# Minibinder design against a Campylobacterales acetyltransferase

The target is an acetyltransferase from Campylobacterales, or possibly one domain of it. Its site combines a helix with neighboring strands and loops, which a 63-residue minibinder meets with its own strands. All structures and binding effects here are computed, and only experiments could confirm them.

Target sequence: MKEIKLKEDLEKIYPLIKQLRNNLSLKDFLDKIQLATQTQHYKLFAYENEGSYKAACGVMPFNVLYHNHCLYICDFVVDEALRGKGIGQAFLKKIQIWAKDQGYEELELSSSFFRTQAHEFYIQKMGFEKSGFVFKKNIKL

Starting binder: MERVRALFPDVESLEIFVIPWENGNIEINVFYADPGQPEQLIDADRPTFDAVYERVKAKRAAR

Predicted complex (target, then binder):
């Protein structure tokens, strides 16, 4: 797997990211990545094969009082044309090995309640457990 | 697959992912843990299973 840092590589992976974040423009993607990297130590990894990116995983440290060294999986997507081929399992295991080598002890993510196939993947294939609910409130009106 | 598994006797864990690519190449990802050791990865991407096997064999022997 490859860490995506350079603008040209970010532009190359953007079509894959747009599959997960379909309302995200390229400009907003570049701006958000820059901010997240600078303020949250966000890292974007790619699964590279055949000269192209097949999956993407964005992570950040999740330093909160109820976790030890936790890594948060912010974004995870496999190219829609390649789903169901074990790429997601292999990639997330590569991320886990990298995280353990970096000294992380826990992985955490959240997933919208309507993503039932993703929930089955995380629980049944990747050994995640449901630990709670995420509550969101829009306060910008 | 059986040939690759035989390269990893006496491991605490072994998971193997085989991905056939459109260009005809075969990618293998071998996740294994030797006794008392953290999980490790050996991967290979080659045009044939025999080439994949030989690459995994060489990488395993180097550890």
């Amino acid at each position: 797997m490859k860490e995506i840092k350079l603008k040209e590589d970010l532009e190359k992976i953007y079509p894959l990211i747009k599959q997960l974040r379909n309302n995200l423009s390229l400009k907003d993607f570049l701006d958000k990545i820059q901010l997240a990297t600078q303020t949250q130590h966000y890292k974007l990894f790619a699964y590279e094969n055949e000269g192209s990116y097949k999956a993407a995983c964005g992570v950040m440290p999740f330093n909160v009082l109820y976790h030890n060294h936790c890594l948060y999986i912010c974004d995870f997507v496999v190219d829609e044309a390649l789903r169901g081929k074990g790429i997601g399992q292999a990639f997330l295991k590569k991320i886990q090995i990298w995280a353990k080598d970096q000294g992380y002890e826990e992985l955490e993510l959240s997933s919208s309640f309507f993503r039932t196939q993703a929930h089955e993947f995380y629980i049944q294939k990747m050994g995640f457990e449901k630990s709670g609910f995420v509550f969101k409130k829009n306060i910008k009106l | 697959m059986e040939r690759v598994r035989a390269l990893f006797p006496d491991v605490e864990s072994l998971e193997i992912f085989v991905i056939p690519w459109e260009n005809g190449n075969i990618e293998i990802n071998v996740f294994y843990a030797d006794p008392g050791q953290p999980e490790q990865l050996i991967d290979a991407d080659r045009p044939t299973f025999d080439a994949v096997y030989e690459r995994v064999k060489a990488k395993r022997a180097a550890r």

The target helix presents I87, A90 and I97 among the lysines K93 and K94, while Y47, N49, E50 and K54 form the adjacent surface. Each candidate is compared with the parent sequence, the best binder up to that point.

## 1. W21L, N29D and L41D

W21L, N29D and L41D in the binder weaken predicted binding. In the parent, first-strand W21 lies against target Y47, N49, E50, K54 and I87, N29 hydrogen-bonds to target Y47 and K94, and L41 rests on K94. The candidate has no reliable pose, perhaps because leucine covers less surface than tryptophan.

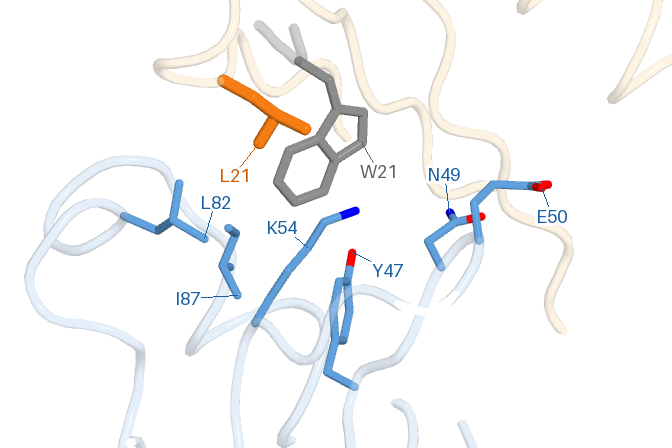
W21L near target Y47, N49, K54 and I87, with the old side chain gray, the new one orange and target residues blue. Here and below, any dashes link polar atoms that lie close in one sampled model; the description keeps to bonds found in a majority of the models.

## 2. I19F and L41Y

The binder is changed by I19F and L41Y, and a large predicted impairment follows. First-strand I19 originally touches target I87, and third-strand L41 touches target K94. Both become aromatic, but with no dependable placement, contacts cannot explain the loss.

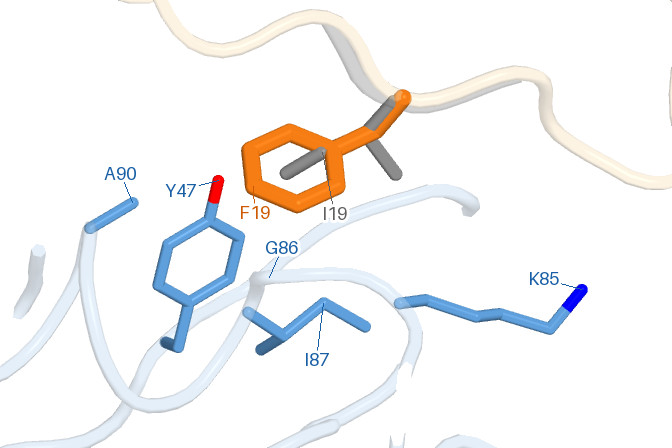
I19F, overlaid on the parent pose, near target Y47, G86, I87 and A90.

## 3. F17Y, E22R and F31I

The takeaway for F17Y, E22R and F31I is that predicted binding deteriorates sharply. The parent's phenylalanines cover the target helix, F17 at Q89, A90 and K93, and F31 at A90, K93, K94 and I97. Loop residue E22 bonds to target E50 through backbone. No clear pose emerges, and disturbed helix packing is one possible cause.

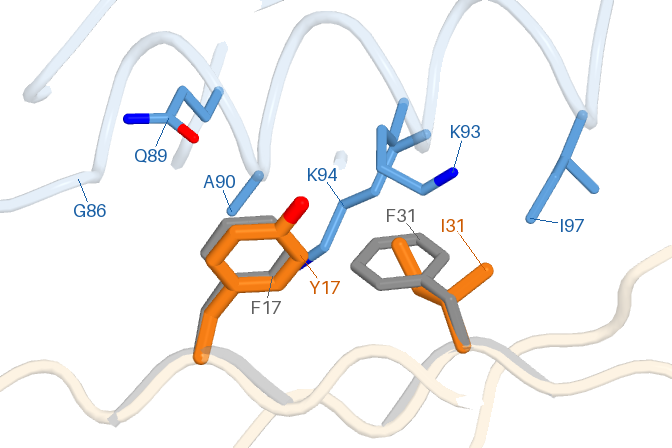
F31I and F17Y, overlaid on the parent pose, near target A90, K93 and I97.

## 4. F17L, I19T and E27M

With F17L, I19T and E27M, the binder is expected to hold the target more loosely. The first two shrink side chains facing the target helix. Methionine cannot reproduce second-strand E27's hydrogen bonds to target Y47 and N49 or its salt bridge to K94. Any of these could matter, as the pose is uncertain.

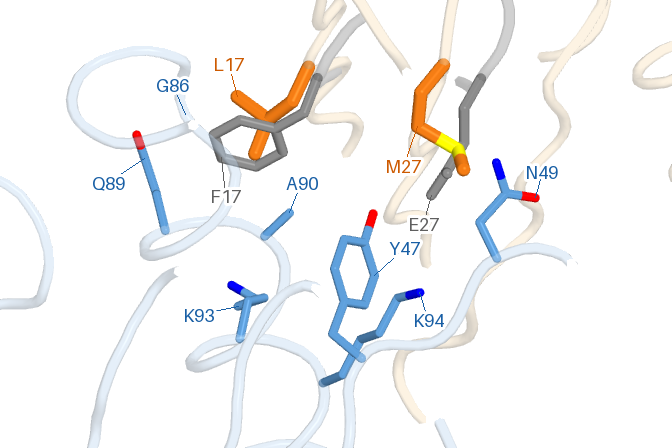
F17L and E27M near target Y47, N49, A90 and K94.

## 5. I19F and D45V

I19F and D45V greatly weaken predicted binding. Phenylalanine adds bulk beside target I87, and valine removes the group through which third-strand D45 hydrogen-bonds to target N49. The complex is too uncertain to separate their effects.

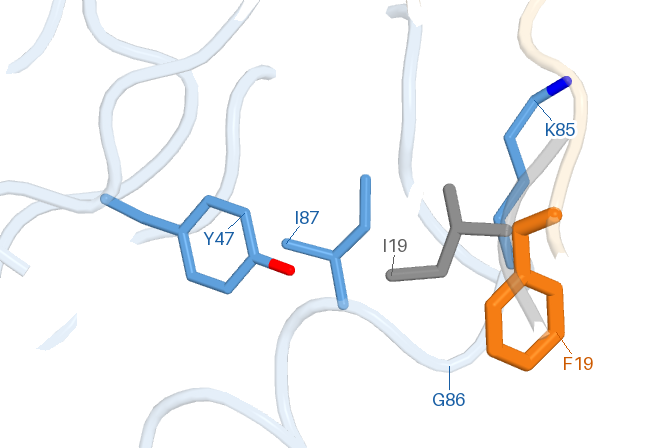
I19F, overlaid on the parent pose, near target Y47, G86 and I87.

## 6. F31L and E39P

Introducing F31L and E39P brings a severe computed impairment. Leucine offers the target helix less surface than F31, while proline gives up loop residue E39's salt bridge to target K93 and restricts the backbone. Both are plausible costs, though no trustworthy pose shows them.

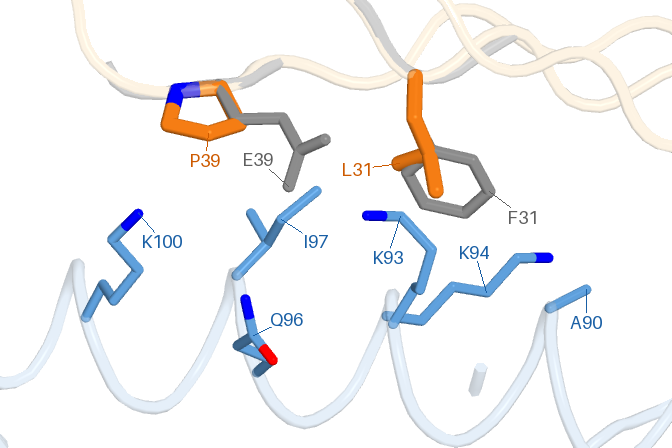
F31L and E39P, overlaid on the parent pose, near target K93, K94 and I97.

## 7. L41Y and D43E

For L41Y and D43E, predicted binding improves. On the third strand, Y41 keeps leucine's contact with target K94 and also reaches I97. E43 preserves the salt bridge to K94, although binder E27 loses its own. The ring's wider coverage may help, but neither change is isolated. Both carry forward into the new parent sequence.

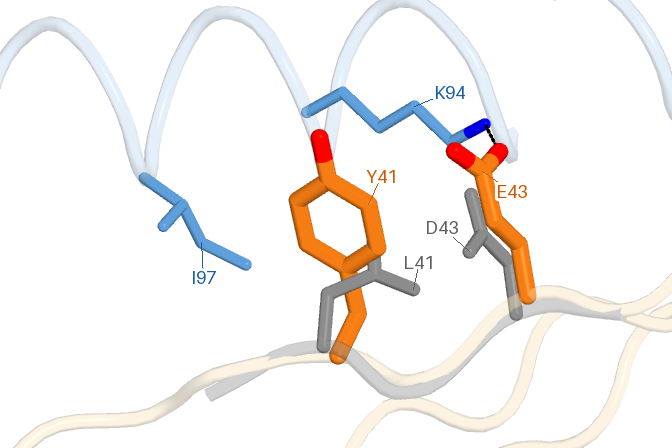
L41Y and D43E beside target K94 and I97.

## 8. E27Y, F31K and Q40E

Carrying E27Y, F31K and Q40E, the binder is modelled to bind far more loosely. E27's carboxylate, bonded to target Y47 and N49, is removed, whereas third-strand Q40 only grazes target I97. No convincing pose results. Lysine at 31 would bring positive charge toward target K93 and K94, a likely liability.

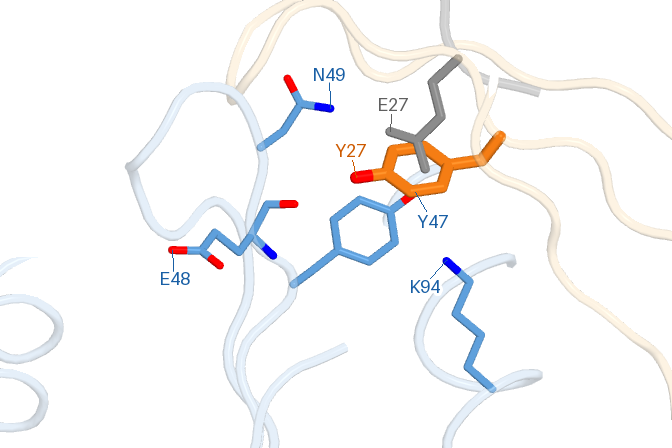
E27Y, overlaid on the parent pose, near target Y47, N49 and K94.

## 9. E27R, E43L and D45E

E27R, E43L and D45E weaken computed binding substantially. Arginine reverses a charge near target K94, leucine cannot keep E43's salt bridge to it, and glutamate lengthens the side chain bonded to target N49. The placement is unresolved, but losing acids around that lysine is a reasonable suspect.

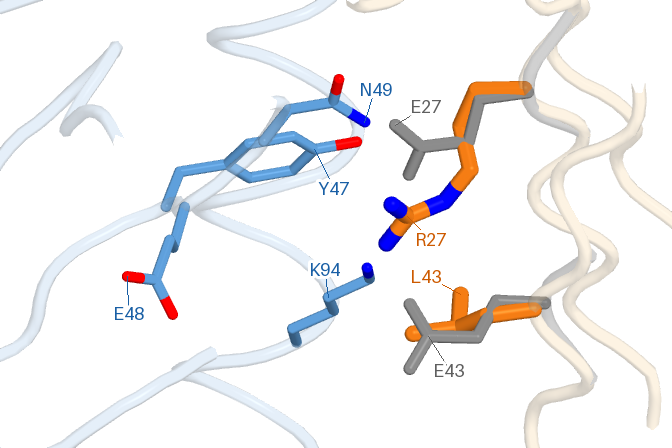
E27R and E43L, overlaid on the parent pose, near target Y47, N49 and K94.

## 10. I19F and N29D

The parent receives I19F and N29D, and a large predicted impairment follows. These changes enlarge the residue against target I87 and charge the second-strand residue bonded to target Y47 and K94. Aspartate should suit a nearby lysine, yet no reliable pose forms, leaving the result unexplained.

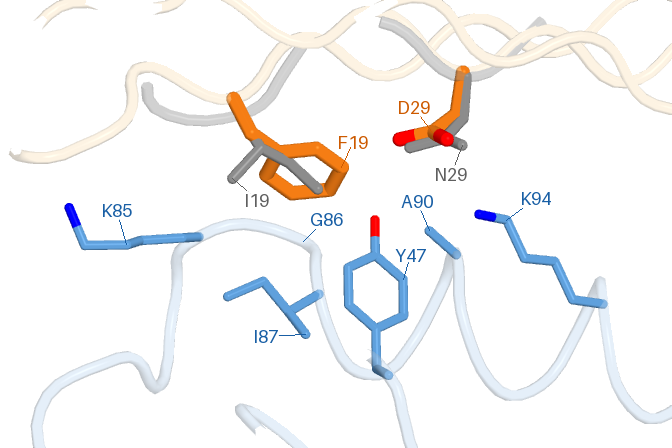
I19F and N29D, overlaid on the parent pose, near target Y47, I87 and K94.

## 11. I26V and N29D

With I26V and N29D, predicted binding deteriorates. Second-strand position 26 has no lasting target contact before or after. D29 keeps the hydrogen bond to target Y47 and both packs against and forms a salt bridge with K94, which binder E27 also bridges again. However, E27 loses its bond to target N49, and binder N23 its packing on E50, possibly offsetting the gains.

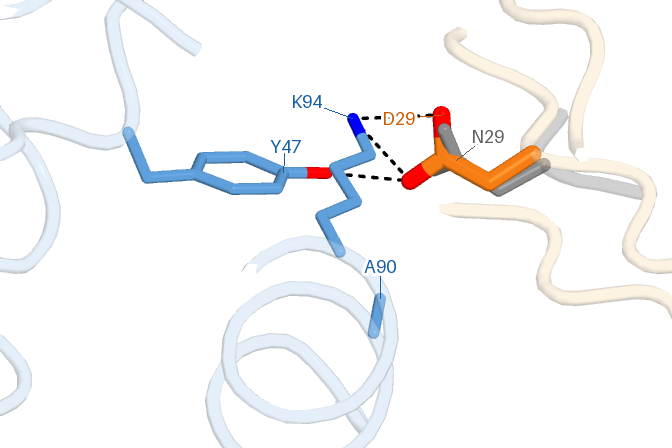
N29D beside target Y47, A90 and K94.

## 12. E15L, I19E and N23H

E15L, I19E and N23H give a binder expected to bind much more loosely. Leucine forfeits first-strand E15's salt bridge to target K93, glutamate puts charge beside hydrophobic target I87, and histidine replaces a loop residue hydrogen-bonded to target E50. Without a credible pose, each remains a possible cause.

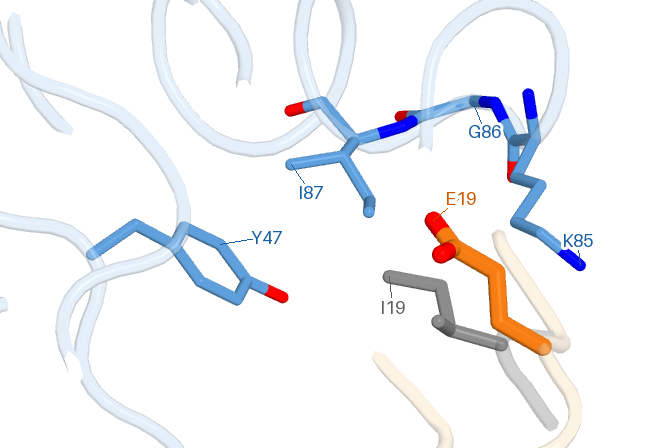
I19E, overlaid on the parent pose, near target Y47, G86 and I87.

## 13. N29D and Q40E

N29D and Q40E weaken predicted binding. D29 again pairs with target Y47 and K94, while E40, like glutamine, only brushes I97. Binder E22 and E27 gain salt bridges to target K54 and K94, but the E27 bond to N49 and the N23 packing on E50 disappear as in candidate 11. Extra salt bridges apparently do not ensure a better fit.

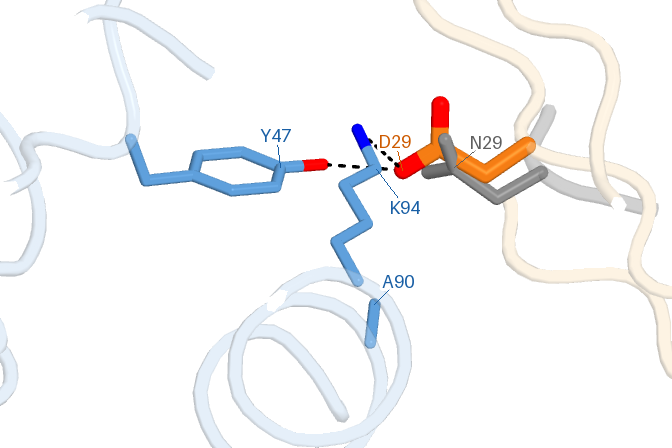
N29D beside target Y47, A90 and K94.

## 14. W21N and F31M

The binder takes W21N and F31M, with a large computed impairment. In this parent W21 packs against target N49, K54, L82 and I87, whereas N21 offers only a hydrogen bond to K54. M31 retains phenylalanine's helix partners, and binder D45 comes close to the like-charged target E50. Losing the tryptophan seems the likelier cause, though it is not tested alone.

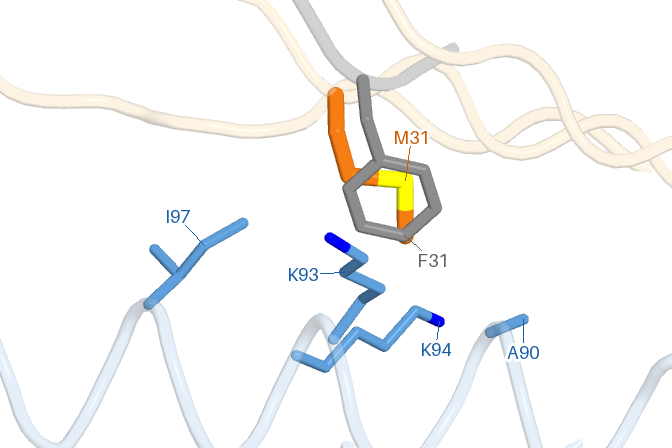
F31M beside target A90, K93, K94 and I97.

## 15. I19F, N29D and D45V

For I19F, N29D and D45V, predicted binding improves greatly. F19 extends beyond target I87 to Y47, G86 and A90. D29 keeps its bond to Y47 and bridges K94, while V45 packs on target N49 instead of hydrogen-bonding. Binder W21 leaves I87 and gains target E48, and binder P20 gains a backbone hydrogen bond to target K54.

Candidate 10 differs only in retaining D45, so valine is decisive in this background, perhaps by removing an acid near target E50. Yet I19F with D45V fares badly in candidate 5, which suggests that the benefit depends on the combination. All three changes carry forward.

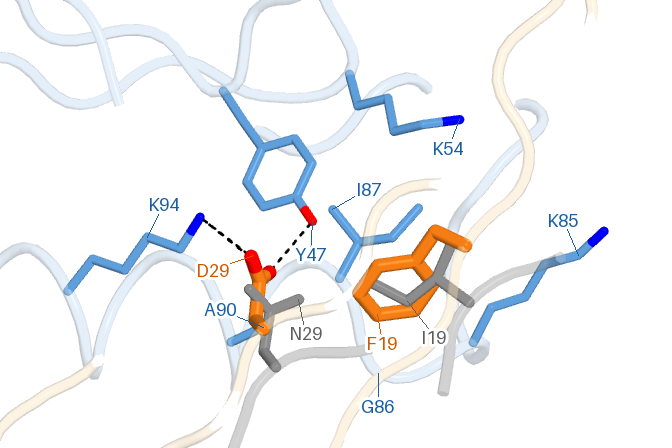
I19F and N29D beside target Y47, G86, I87, A90 and K94.

## 16. E15D, F19I and Q40E

With E15D, F19I and Q40E, the binder is predicted to bind more loosely. The shorter D15 keeps the salt bridge to target K93 but loses the hydrogen bond to Q89. I19 touches target Y47, K54 and I87 but gives up G86 and A90, and E40 stays marginal. Binder N23 and N25 also lose bonds to target N49. Reduced reach at 15 and 19 may explain the decline.

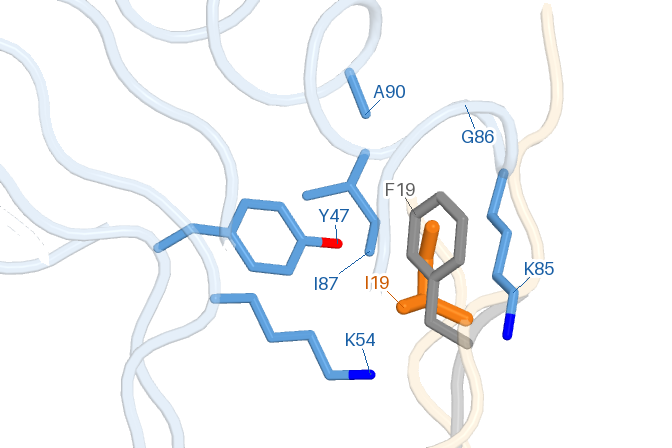
F19I beside target Y47, K54, G86, I87 and A90.

## The resulting design

Candidate 15 is the best overall, carrying I19F, N29D, L41Y, D43E and D45V. Its predicted binding is far better than that of the starting binder, and its interface is modelled with confidence.

Final binder: MERVRALFPDVESLEIFVFPWENGNIEIDVFYADPGQPEQYIEAVRPTFDAVYERVKAKRAAR

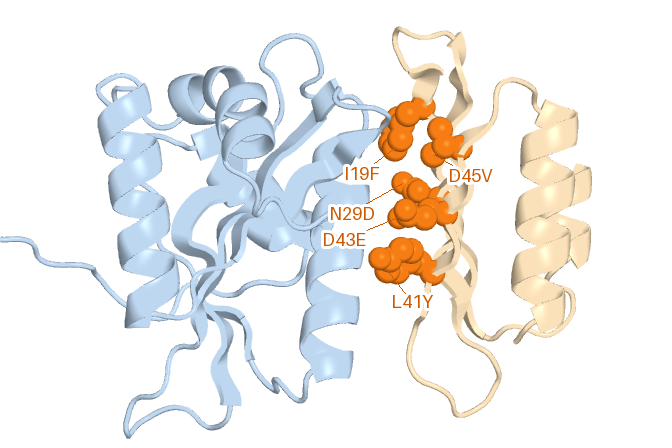
The final complex, with the target pale blue, the binder pale orange and side chains that differ from the start as orange spheres.

## What this target wants

The predictions favor broad aromatic coverage: binder F17, F31 and Y41 along the target helix, F19 between target Y47 and A90, and W21 across the surface from Y47 to K54. They also favor acids facing the target's lysines, with binder E15 and E39 at K93, and E27, D29 and E43 at K94. Near target N49, the preferred design uses binder N23 and N25 for hydrogen bonds and neutral V45 for packing.

The predictions argue against shrinking the aromatics, placing charge at binder position 19, or putting positive residues near target K94, although these lessons come from grouped changes. F19, D29 and V45 are best kept as a set alongside Y41 and E43, since every candidate with only part of that set scores below its parent in predicted binding.